# Design review: a minibinder against a bacterial HTH hxlR-type domain-containing protein

The site on this bacterial HTH hxlR-type domain-containing protein is largely polar and rich in acidic side chains, with a pair of leucines among them. A binder has to cover nonpolar surface while compensating any charged groups it takes out of water.

Target sequence: MSEPYDKGDTFCPSYHHAVEMIGKRWSGVILRELLLGASRYSQLRSAIPSLTDKMLAARLQELEAEGMVTRTVVDSVPVRVEYALTDKGRDLEATITVLSEWADRWYPDGPDRPV

Starting design, a helical minibinder of 94 residues: GDYSELVERFLEIILPLAVKSPGIAGLAIRWFNHQLRFRYGVPRAEAVRESTALHESLFRLAVEEARRRPDGPELIAALREQRERTVERLRRLQ

Folding the sequences together gives this model.
Amino acid sequence: MSEPYDKGDTFCPSYHHAVEMIGKRWSGVILRELLLGASRYSQLRSAIPSLTDKMLAARLQELEAEGMVTRTVVDSVPVRVEYALTDKGRDLEATITVLSEWADRWYPDGPDRPV
Amino acid sequence: GDYSELVERFLEIILPLAVKSPGIAGLAIRWFNHQLRFRYGVPRAEAVRESTALHESLFRLAVEEARRRPDGPELIAALREQRERTVERLRRLQ
Repeated sequence: MSEPYDKGDTFCPSYHHAVEMIGKRWSGVILRELLLGASRYSQLRSAIPSLTDKMLAARLQELEAEGMVTRTVVDSVPVRVEYALTDKGRDLEATITVLSEWADRWYPDGPDRPV
Repeated sequence: GDYSELVERFLEIILPLAVKSPGIAGLAIRWFNHQLRFRYGVPRAEAVRESTALHESLFRLAVEEARRRPDGPELIAALREQRERTVERLRRLQ
């Protein structure tokens, strides 16, 4: 237990990256909506009223770059864009579930101060 | 508030997802409870009662659908486990 601290850095880059990725503003909420069946930009935009178009577009682009979400142009009339979780993205289902349970336990009436 | 649209979305969208991935049922019911309490202003006790009732309906329908699938027994076992977990979590919100 004390030996790692005596010998240097215990920083875990993989854990840090994961936390920084899902911890960006709105990213976790967007992932939850996608897990629950949202697939259209308008559905995501409507589900999160305080989210701006600029922020939603940025978060989706970042999640796509991380390999969490795919963006697909569906050949229909009219043409539509659909977002879907990758296998990597869907693998967060259990993590998001446990985080949601933790949040409900400690913030049953929401946070004490506004976000 | 009138949250009938929320209930309709839940039943149309979540039931097929919950049959394919039983873990989704728990996440979805907690999402529903959150919508009632924070979007529609439903008092906590009422939101828990409504969430519990919807969860029981979802569970019953999902089990009936799972029985028709080749992987039905595994799905039903997972649905029962998630039901137990979700019932416990909803109780804690009261």

All structures and binding effects here come from computation, not measurement. Each variant is made from the working design, the best so far, and compared with it. Residues belong to the binder unless marked as the target's.

## Helix 2 and its neighbors

The first variant combines I13->L and I24->N. I13 only grazes target L36 and G37, while I24 rests against target L35 and E93 and hydrogen-bonds to the latter through its backbone. The predicted hold on the target is looser. No reliable bound structure emerges; a polar residue at 24 may sacrifice useful packing, but neither substitution is isolated.

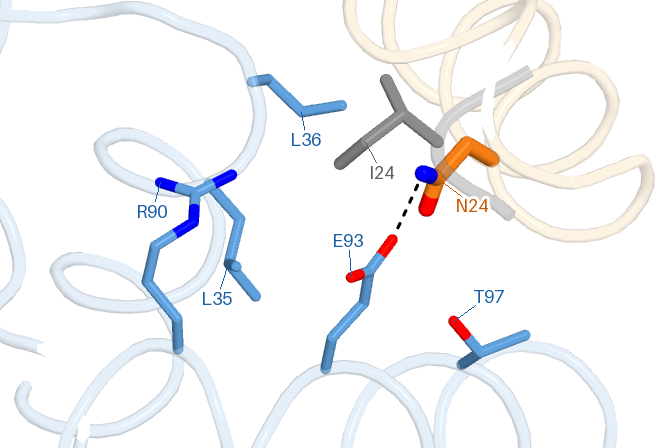
I24->N near target L35, L36 and E93, with the old side chain gray, the new one orange and target residues blue. Dashes in these pictures mark polar contacts in a single prediction; a bond that most other predictions lack is treated as absent in the text.

W31->Y and R37->V both alter helix 2. W31 lies against target R32 and L36 and hydrogen-bonds to target E33; R37 pairs with target D109 and hydrogen-bonds to the backbone of target P108. The combination is predicted to be unfavorable for binding. The new contacts are uncertain, but valine cannot reproduce arginine's polar bonds, and tyrosine's smaller ring may also cost something.

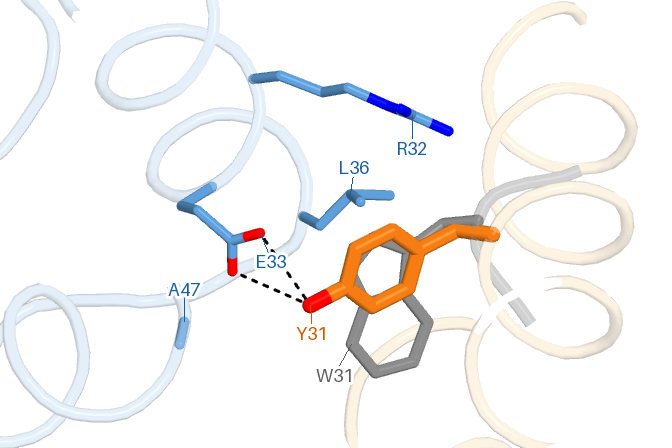
W31->Y beside target R32, E33 and L36.

R9->E reverses the charge of a helix 1 residue that has no stable target contact. Next to the working design, this variant is expected to bind about equally well, and it is not kept. E9 finds no lasting partner either, which probably explains the tolerance.

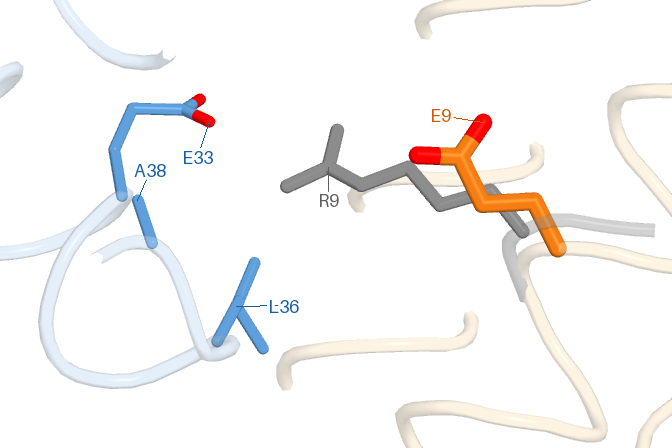
R9->E with target E33, L36 and A38.

R30->H comes with R37->V. R30 contacts target E101, forms a salt bridge with target D104 and hydrogen-bonds to the backbone of target S100 and E101; R37 engages target P108 and D109. Incorporating both is predicted to reduce affinity. The binder cannot be placed with confidence. Losing positive charge opposite an acidic surface is a plausible cause, though each substitution's share is unknown.

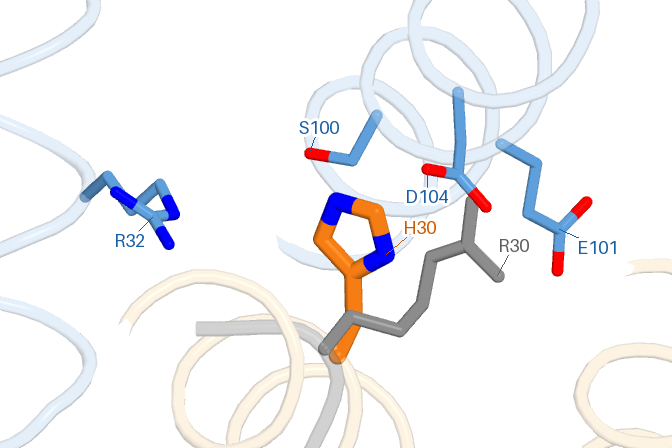
R30->H beside target S100, E101 and D104.

F38->H replaces a ring that lies against target D109 and G110. The variant's modelled grip loosens. There is no dependable structure to explain why, although the more polar histidine may be costlier to bury against this loop.

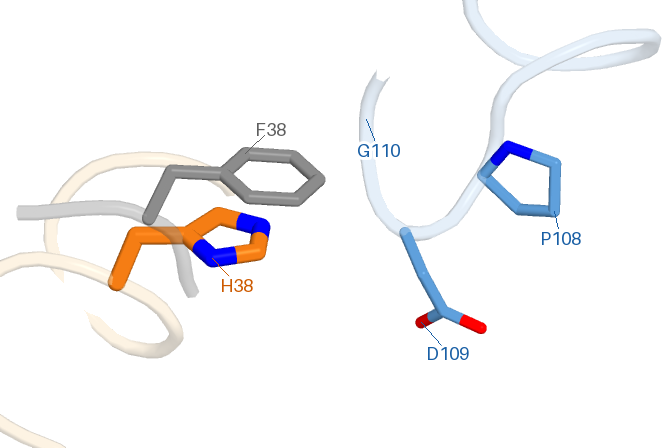
F38->H with target P108, D109 and G110.

The binder is next changed by I24->F, at the contact with target L35 and E93, and R37->L, at the bonds to target P108 and D109. What follows is a predicted impairment of binding. The bound arrangement is unresolved; crowding by phenylalanine, loss of the salt bridge, or both could be responsible.

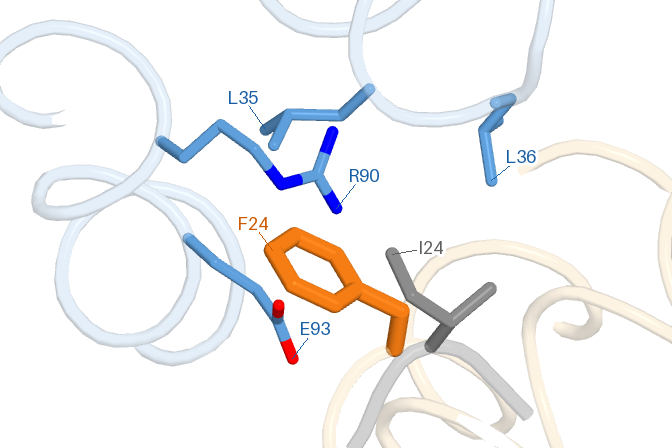
I24->F near target L35, L36 and E93, with the variant overlaid on the working design's pose.

S21->N lengthens a loop residue that hydrogen-bonds to target E93. The computed effect is a looser hold. Asparagine can also donate a hydrogen bond, so serine's shorter reach may be what suits this loop, but the variant's geometry is too uncertain to tell.

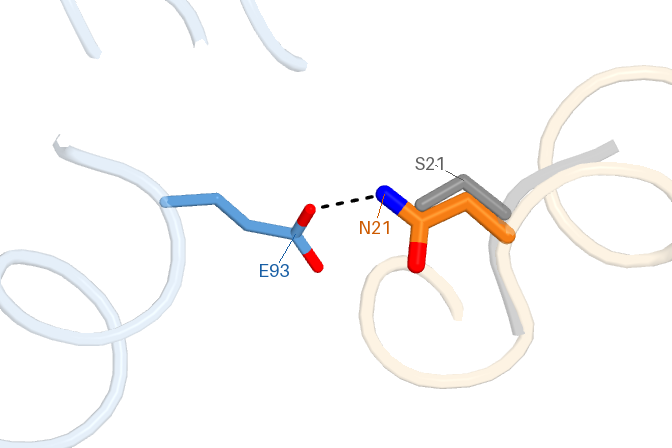
S21->N beside target E93.

A28->V enlarges a residue that just brushes target L36, and R44->P removes helix 3's salt bridge to target D109. Together they are computed to be unfavorable for binding. No trustworthy complex results. Proline both removes the charge and tends to disrupt helices, making it a likely contributor, though valine may matter too.

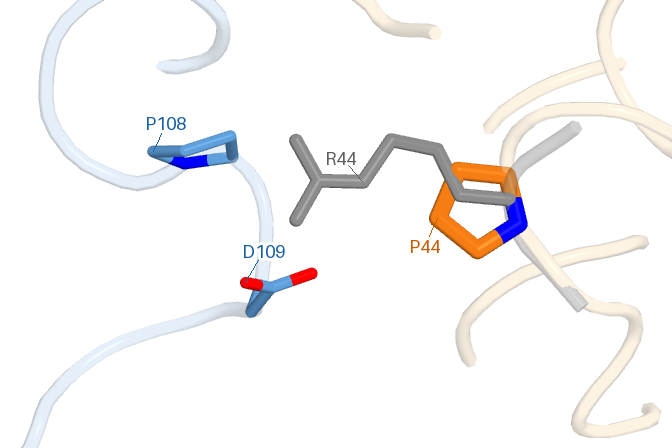
R44->P near target P108 and D109, with the variant overlaid on the working design's pose.

## Helix 1 and the surface around target L36

I14->R and L17->Y replace side chains that both lean on target L36. Next to the working design, still the starting sequence, this variant is predicted to bind far better, and both substitutions are carried forward.

R14 stays against target L36, hydrogen-bonds to its backbone and forms a salt bridge with target E33. Y17 lies on target G37, and I13 settles against target G37 and Q43, although W31 loses its bond to target E33. Arginine probably suits this boundary because its stem can cover leucine while its tip reaches an acid, but this variant cannot divide the credit.

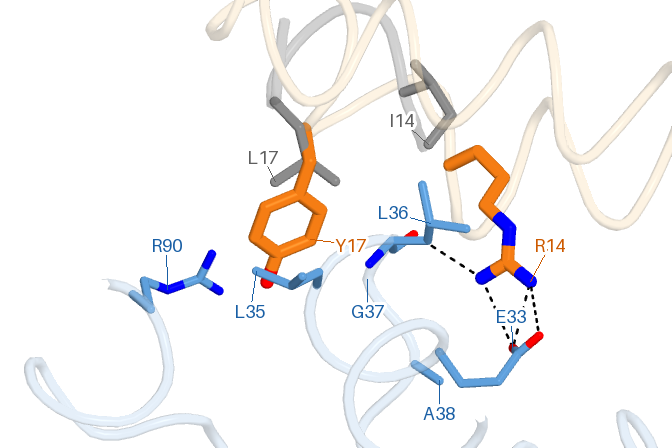
I14->R and L17->Y with target E33, L36 and G37.

## Helix 4 and target E101 to R105

R89->F gives up a salt bridge with target E101. Incorporating it is predicted to boost affinity greatly, and it joins the working design. F89 rests against target D104. Elsewhere, L27 trades target R32 for target T97, and R92 comes close to target R105. The ring may offer packing worth more than the salt bridge, particularly with R85 also available to pair with target E101.

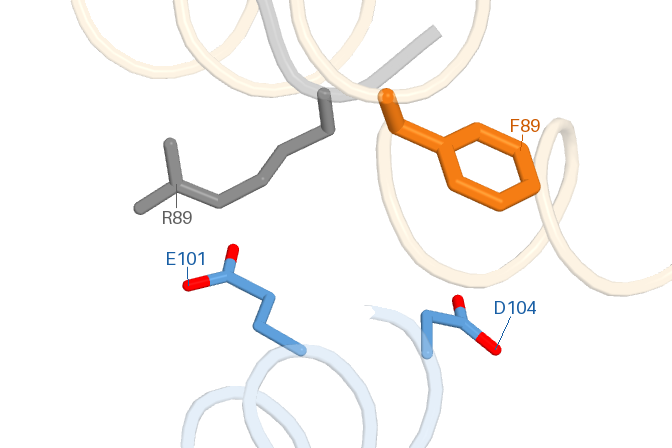
R89->F beside target E101 and D104.

A28->L is paired with R92->A. A28 scarcely reaches target L36, while R92 lies against target R105 despite their like charges. The variant's predicted grip loosens. L28 now packs against target L36, and A92 has no steady partner. Added packing and less repulsion would ordinarily help, so the contacts do not readily explain the result; bulk at 28 or lost packing at 92 may be the cost.

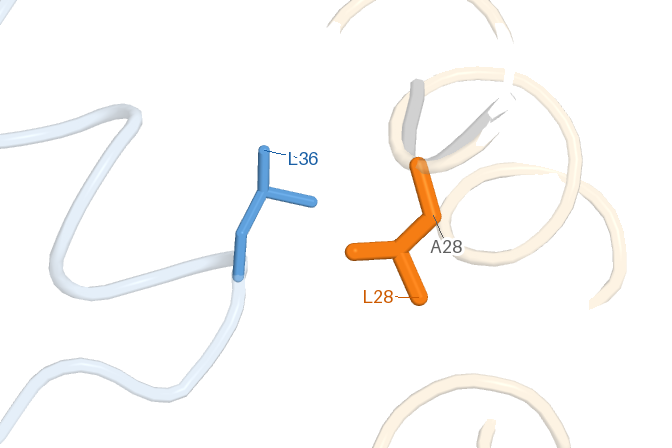
A28->L beside target L36.

## The region around target E33, L36 and E93

R14->E reverses the charge of the residue that engages target E33 and L36. What follows for binding is a computed impairment. E14 still touches target L36 but puts a carboxylate near target E33, and new bonds from R9 to target E33, Q43 and S46 apparently do not compensate. This single substitution suggests that charge matters at 14.

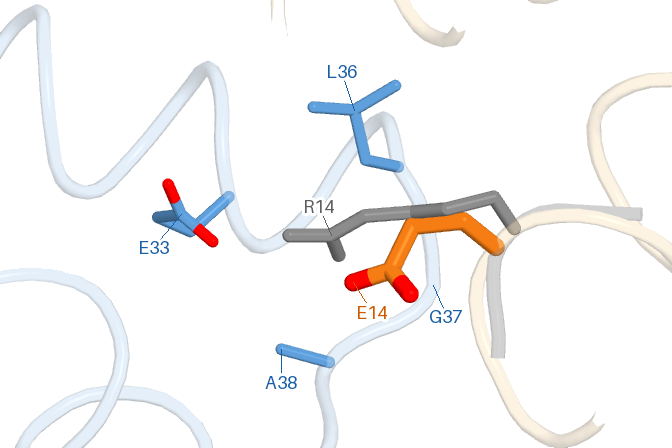
R14->E with target E33, L36 and G37.

I24->N changes a residue resting on target E93, and A28->W enlarges one at the fringe of target L36. The modelled hold is far looser. N24 hydrogen-bonds to target E93 and W28 meets target L36, but S21 loses its bond to target E93, I13 leaves target G37 and L27 leaves target T97. The bulky ring may shift the binder, or asparagine may compete with S21.

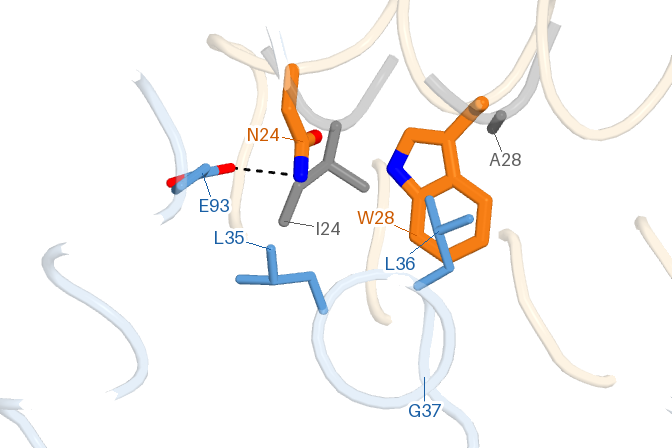
I24->N and A28->W with target L35, L36 and E93.

Y17->A removes the ring lying on target G37, while G23->N adds a side chain where glycine hardly reaches target E93 and T97. The pair is predicted to be favorable for binding, and both enter the working design.

N23 hydrogen-bonds to target E93 and fits against it and target T97. A17 makes only glancing contact, while I24 gains packing with target L35 and L36, and L27 with target L36. The gain could come from the new polar contact, from closer seating once tyrosine is gone, or from both.

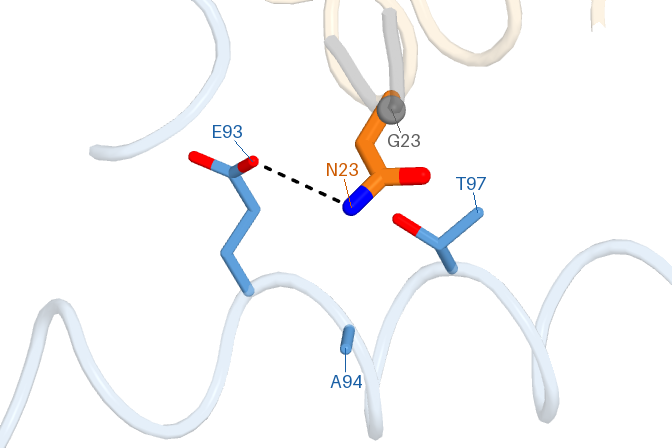
G23->N beside target E93, A94 and T97.

## The target loop at P108 and D109

F38->V shrinks the side chain lying against target D109. Next to the working design, the variant is expected to bind about as well, and it is not adopted. V38 only skims target D109, H34 loses a hydrogen bond to target D104, and L27 and W31 lose packing with target L36. Why these losses cost so little is unclear, but the ring appears dispensable in this background.

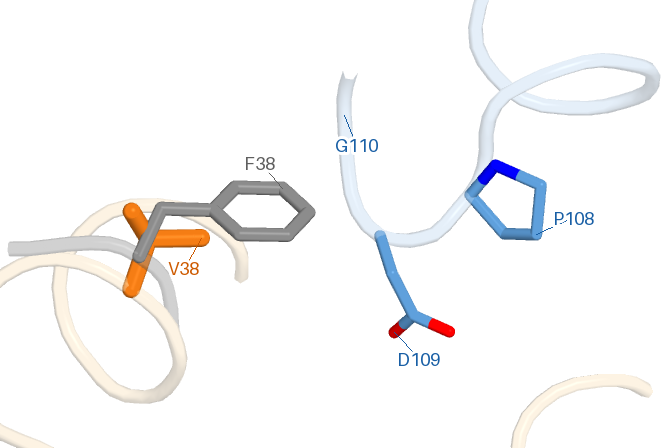
F38->V with target P108, D109 and G110.

L93->I reshapes a helix 4 residue in marginal contact with target P108. Incorporating it is predicted to leave affinity about unchanged, so L93 stays. I93 has no persistent contact, consistent with a peripheral position.

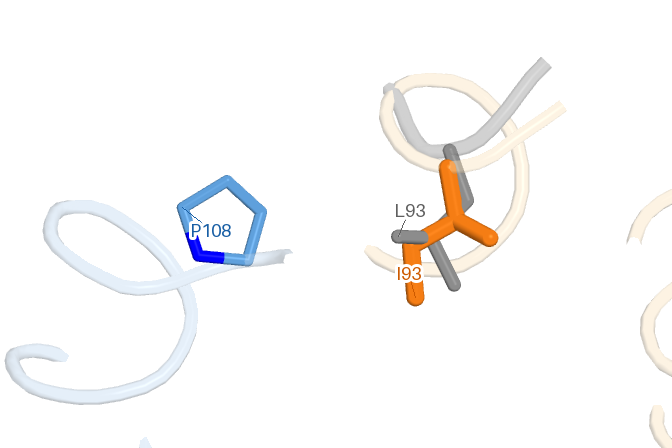
L93->I near target P108.

## The whole interface

The best design of the series carries I14->R, L17->A, G23->N and R89->F. It is predicted to bind far better than the start, with a confidently modelled interface.

Final sequence: GDYSELVERFLEIRLPAAVKSPNIAGLAIRWFNHQLRFRYGVPRAEAVRESTALHESLFRLAVEEARRRPDGPELIAALREQRERTVEFLRRLQ

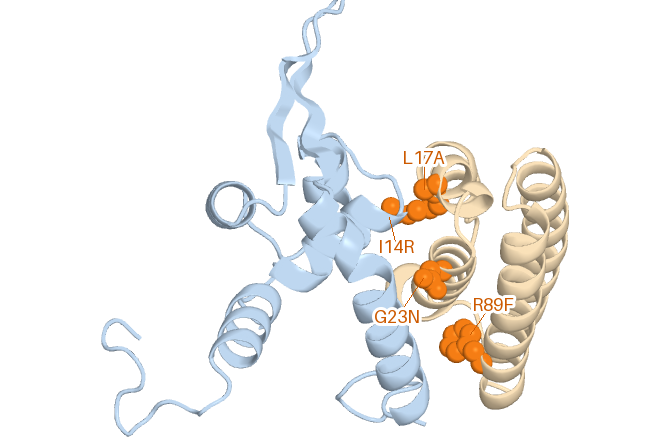
The final complex, with the target pale blue, the binder pale orange and side chains that differ from the start as orange spheres.

The predictions favor nonpolar cover for target L36 from I24, L27 and W31, bordered by an arginine at 14 that reaches target E33. At target E93 they favor small hydrogen-bond donors: serine at 21 and asparagine at 23, the latter tested only alongside alanine at 17. Arginines at 85, 30, 37 and 44 meet the acidic stretch of target E101, D104 and D109, though none was varied alone. Charge pairing is not always preferred, since position 89 does much better with phenylalanine.

The predictions argue against glutamate at 14, asparagine at 21 and histidine at 38. More tentatively, because the evidence comes from paired substitutions, they discourage enlarging A28, replacing I24 with a polar or aromatic residue, and removing the arginines facing target D104 and D109.